Engineer: The target is the regulator of ribonuclease activity homolog from Cloacibacillus evryensis.

Target sequence: MTHPKISPELIARAAALSTPELCDGMEPFRAMHYEIKPLVGDRVVGQAFTADLPMGSSKLAARMIDEAGAGDILVLAGRGDCRGSLWGDYKSLCASLKKIGGVVIDGALRDIAGCREIGLPVFARAVVCGAVKKSDYGALGVTVSCGGVSVRPGDLIAGDANGVVVLPYEEEELAKILDRAEKKKAAQEEKERKLLSAEI

Starting nanobody sequence: QVQLQESGGGSVQAGGSLRLSCVASGSTLSKYDVDWYRQAPGKQRELVAGILRSGITHYGDFVKGRFTISRDNAKNTVYLQMDSLKPEDTAVYYCAATKPPRIPGELYYWGHGTQVTVSS

Analyst: All structures and outcomes discussed here are computed, not measured.

Engineer: With each chain numbered sequentially, the first step is R53→T + Y108→K in the binder. What happens?

Analyst: The pair is predicted to be strongly deleterious. R53 in CDR2 only grazes target I118, G119 and L120, while Y108 in CDR3 rests against target K99. The mutant has no reliable pose. A lysine beside target K99 could be repelled, but the two mutations cannot be judged separately.

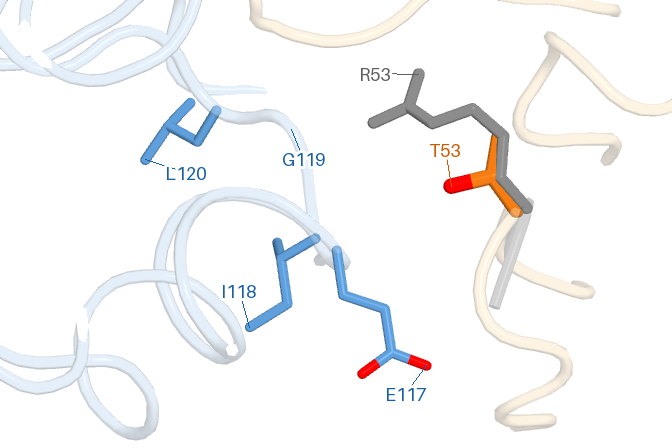
R53→T overlaid on the earlier pose near target E117, I118, G119 and L120, with the old side chain gray, the new one orange and target residues blue. In every panel, a dashed line is a polar contact in that particular model; the text counts only contacts that most of the models share.

Engineer: What about L107→I + Y108→L in CDR3?

Analyst: The modelled interface deteriorates sharply. In the parent sequence, L107 lies against target A70 and Y108 against target K99; after the change, the binder cannot be placed with confidence. Both steps so far remove the tyrosine, which suggests that its ring matters, though neither isolates it.

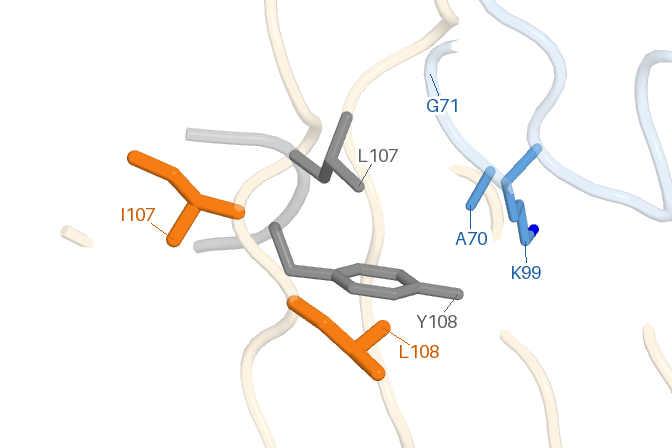
L107→I + Y108→L beside target A70, G71 and K99.

Engineer: How does D33→S in CDR1 fare?

Analyst: It is expected to hurt badly. D33 only brushes target S96 and K99, yet serine leaves no dependable pose. Such light contact does not explain the loss, although negative charge near the lysine may contribute.

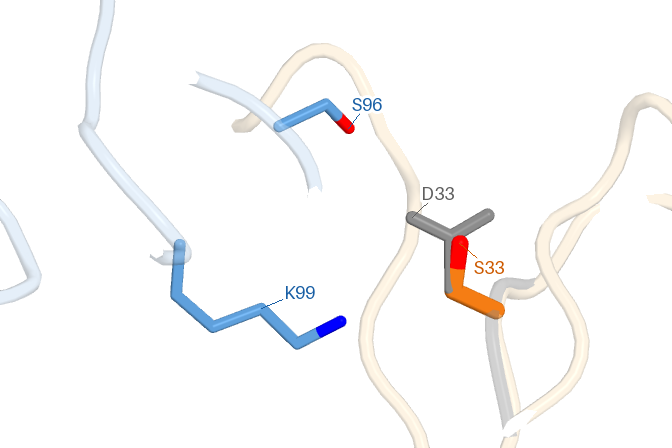
D33→S overlaid on the earlier pose, with target S96 and K99.

Engineer: And H58→N in CDR2?

Analyst: That is predicted to be neutral. Histidine and asparagine both sit against target L97, so this contact does not seem to need a ring. The starting design remains the parent sequence.

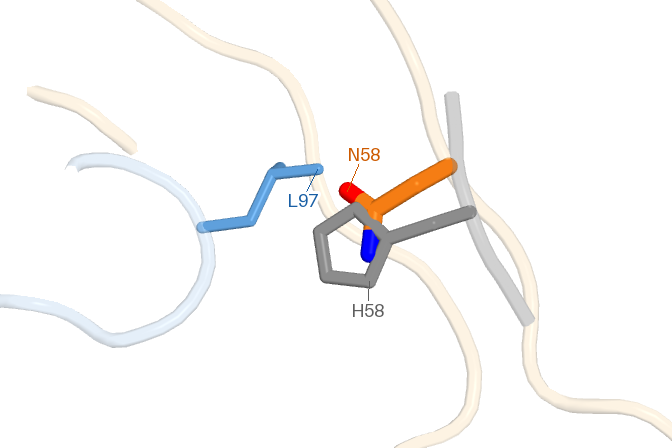
H58→N next to target L97.

Engineer: What does P100→L do in CDR3?

Analyst: The modelled interface improves, and L100 enters the parent sequence. The proline lies against target P121, whereas the leucine has no consistent partner, and binder T98 also loses its contact with target K99. The contacts therefore do not account for the gain. Proline restricts the backbone, so replacing it may let the loop settle differently.

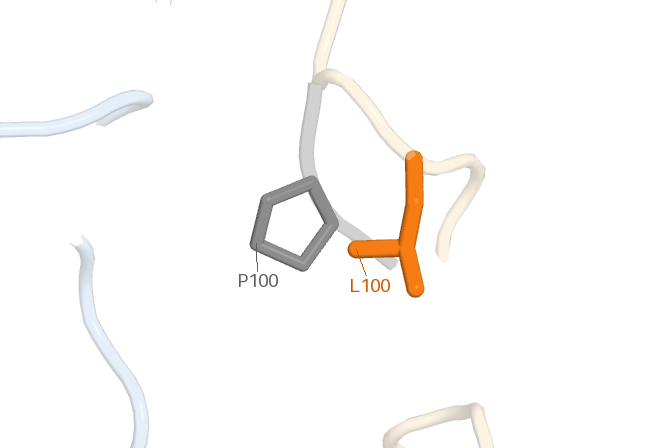
P100→L, with the old binder overlaid on the new pose and no target residue near enough to draw.

Engineer: Further along that loop, how about I103→W?

Analyst: This mutation is predicted to be highly deleterious. Binder I103 meets target I11, a hydrophobic residue on a helix, and with tryptophan no convincing pose emerges. Both side chains are hydrophobic, so the likely problem is the size and shape of the indole ring.

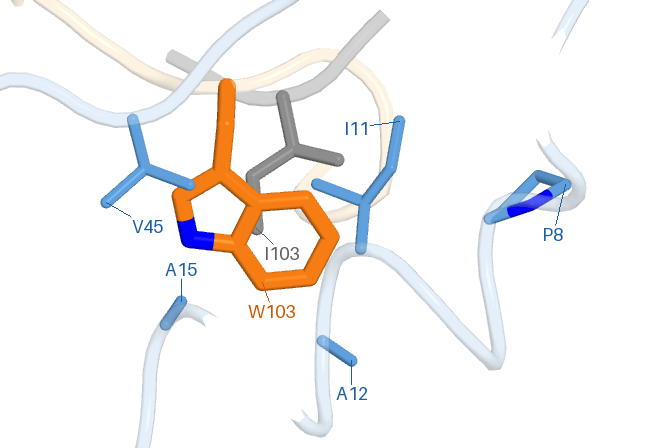
I103→W among target P8, I11, A12, A15 and V45.

Engineer: Back in CDR2, what comes of S54→I?

Analyst: It is expected to help, and it is carried forward. Serine touches target E117, while isoleucine leans on target I118, a plausible hydrophobic match. Elsewhere, binder L52 gains contact with target L97, binder R53 hydrogen-bonds to the backbone of target E117, and binder D33 forms a salt bridge with target K99. The benefit may be spread over these changes.

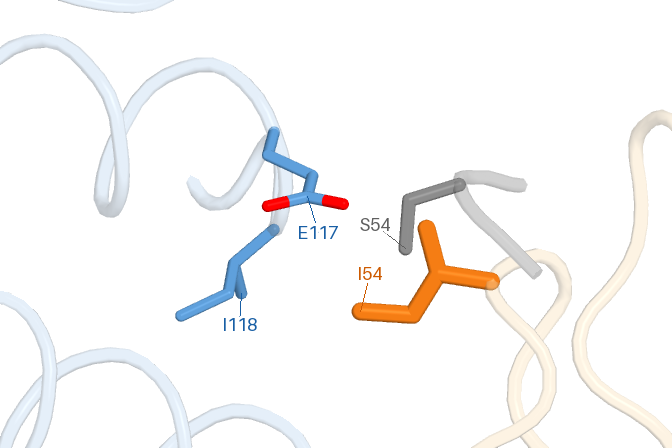
S54→I alongside target E117 and I118.

Engineer: What is the effect of T98→D in CDR3?

Analyst: It is predicted to be beneficial, so D98 joins the parent sequence. By this stage T98 is back against target K99. Aspartate keeps that contact and adds a salt bridge, which probably explains the gain. Binder R102 also picks up target G101, and binder I103 picks up target I11. In exchange, the D33 salt bridge and R53 hydrogen bond disappear, as does a contact between binder L100 and target G119.

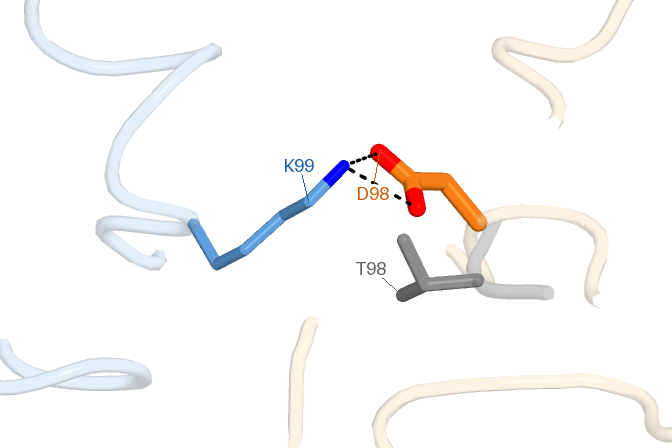
T98→D beside target K99.

Engineer: And D35→Y in CDR1?

Analyst: The modelled interface deteriorates, so D35 stays. Its salt bridge with target K99 gives way to a hydrogen bond and packing from the tyrosine. Binder R102 gains a hydrogen bond to target S96, but binder D98 loses its packing against the lysine. A neutral ring appears to be a poor substitute for a carboxylate here, even though it reaches the same partner.

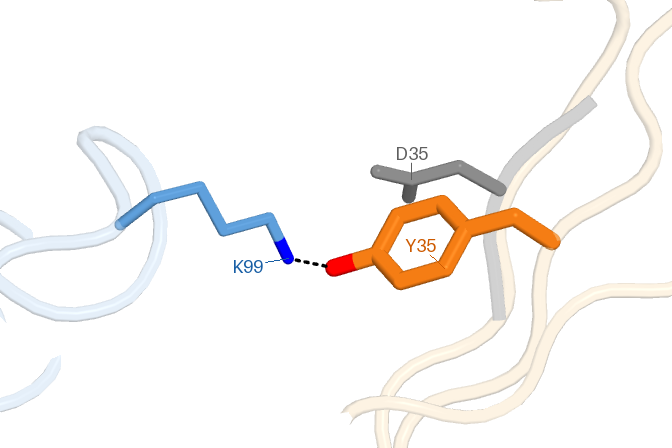
D35→Y next to target K99.

Engineer: How does R102→F + L107→F in CDR3 turn out?

Analyst: Together they are expected to help, and both are kept. R102 touches target K99 and G101 and hydrogen-bonds to the backbone of target I100, but it also brings positive charge close to that lysine. F102 nestles against target G71, K99, I100 and G101 without the charge. Where L107 only skims target A70 and G71, F107 rests on both.

The loop also gains contacts from binder P101 to target V45, binder I103 to target A12, and binder P104 to target P8. Less repulsion and fuller packing are plausible reasons, since small residues such as glycine and alanine let a flat ring come close. Neither mutation can take the credit alone.

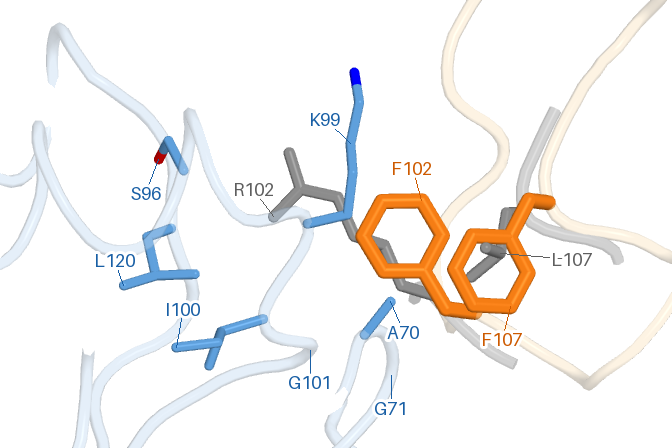
R102→F + L107→F with target A70, G71, S96, K99, I100, G101 and L120.

Engineer: In the same loop, what about D98→N + I103→Q?

Analyst: This step is predicted to be severely deleterious. Asparagine loses the salt bridge and hardly reaches target K99, while glutamine gives up the isoleucine's contacts with target I11 and A12 and finds no stable replacement. Binder I54, P101 and F102 lose target I118, V45 and G71, respectively. New contacts, including a salt bridge from binder D33 to target K99, do not compensate. The lost charge, the lost hydrophobic contact or both could be responsible.

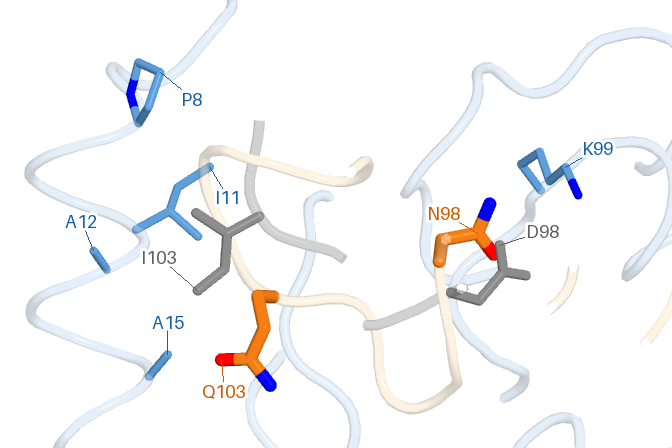
D98→N + I103→Q with target P8, I11, A12, A15 and K99.

Engineer: What does H58→Y do in CDR2?

Analyst: It comes out neutral in the predictions, and the parent sequence keeps histidine. Tyrosine preserves the contact with target L97 and adds a hydrogen bond to target K99, but binder Y108 loses its contact with that lysine. The two effects may cancel.

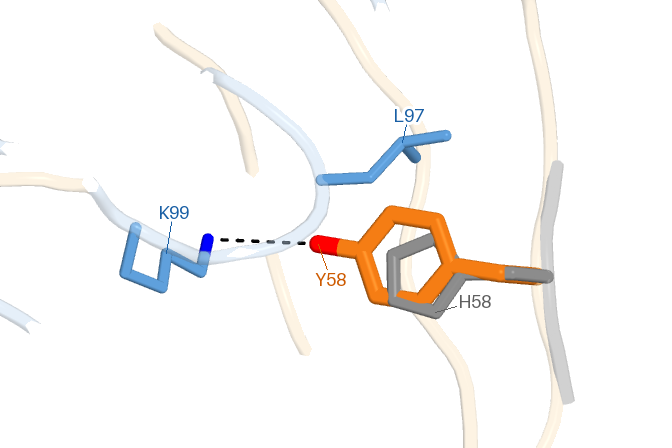
H58→Y near target L97 and K99.

Engineer: And L100→Y in CDR3?

Analyst: That is expected to hurt a great deal. In the current parent sequence, L100 lies against target P121, and the tyrosine variant has no trustworthy pose. Since proline and leucine are both accommodated, a long aromatic side chain with a polar tip may simply not fit.

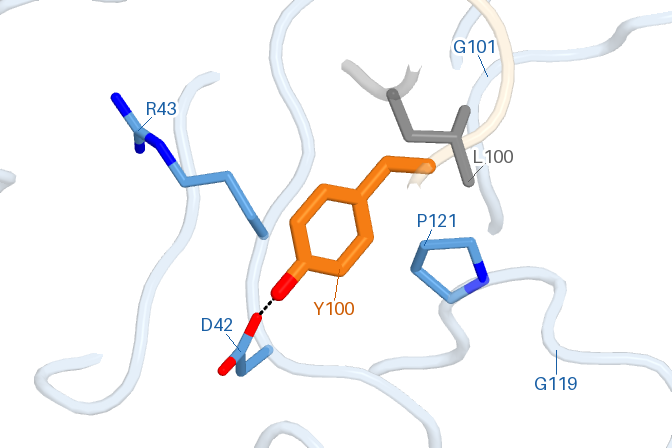
L100→Y among target D42, R43, G101, G119 and P121.

Engineer: How does I103→W behave now that the surrounding loop has changed?

Analyst: The modelled interface again deteriorates greatly. I103 sits against target I11 and A12, and tryptophan leaves the binder without a credible placement. The same result in two backgrounds strengthens the inference that room beside this helix is limited.

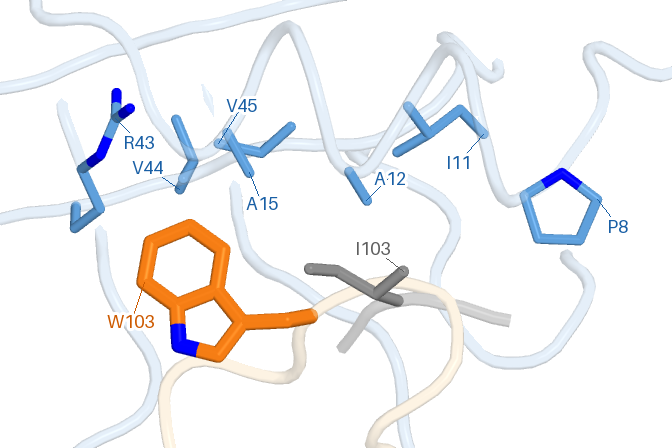
I103→W with target P8, I11, A12, A15, R43, V44 and V45.

Engineer: What follows from D98→S + P104→A, both in CDR3?

Analyst: The combination is predicted to be strongly deleterious. Serine loses the salt bridge and scarcely touches target K99. P104 fits against target P8 and I11, whereas alanine only grazes target I11 and V45. Binder P101 loses target V45, and binder F102 loses target G71 and I100. Binder D33 again pairs with the lysine and binder L100 reaches target G119 and L120, without rescuing the design. Both steps that remove D98 fare poorly, but each also alters a contact with the helix, so the aspartate's share is uncertain.

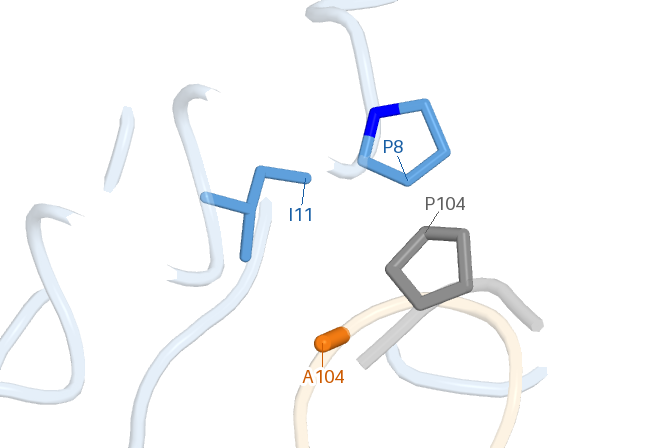
P104→A beside target P8 and I11.

Engineer: Which design is the best overall?

Analyst: It carries S54→I + T98→D + P100→L + R102→F + L107→F. Its modelled interface improves greatly on the starting one and is predicted with confidence.

Final sequence: QVQLQESGGGSVQAGGSLRLSCVASGSTLSKYDVDWYRQAPGKQRELVAGILRIGITHYGDFVKGRFTISRDNAKNTVYLQMDSLKPEDTAVYYCAADKLPFIPGEFYYWGHGTQVTVSS

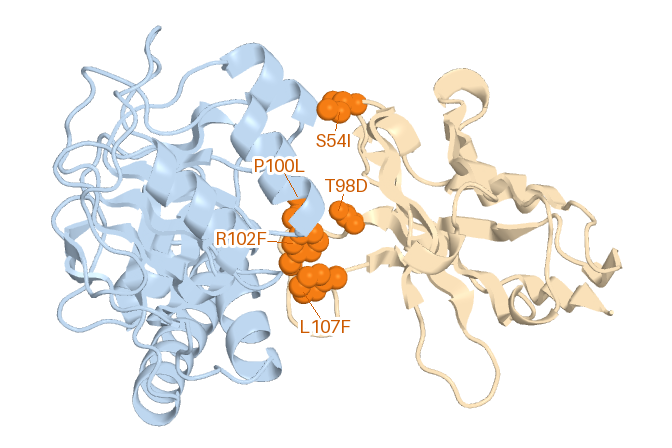
The whole final complex, with the target pale blue, the binder pale orange and side chains that differ from the start as orange spheres.

Engineer: So what does this target want from a binder?

Analyst: The predictions favor negative charge around target K99, supplied by binder D35 and D98, with Y108 lying against the lysine. They also favor hydrophobic side chains of suitable size along CDR3. Binder F102 and F107, introduced together, cover the target loops at A70 to G71 and K99 to G101. Binder I103 and P104 meet the target helix at P8, I11 and A12, binder P101 meets target R43 and V45, and binder L100 meets target P121. In CDR2, isoleucine suits position 54 beside target E117 and I118, while binder L52, I56 and H58 cover target L93 and L97. Position 58 also tolerates asparagine or tyrosine.

The changes to avoid, according to the predictions, are tryptophan at binder position 103, tyrosine at 100 or 35, and serine at 33, despite that position's light contact. Replacing D98, P104 or Y108, or making position 103 polar, is also expected to hurt, though that evidence comes only from paired mutations.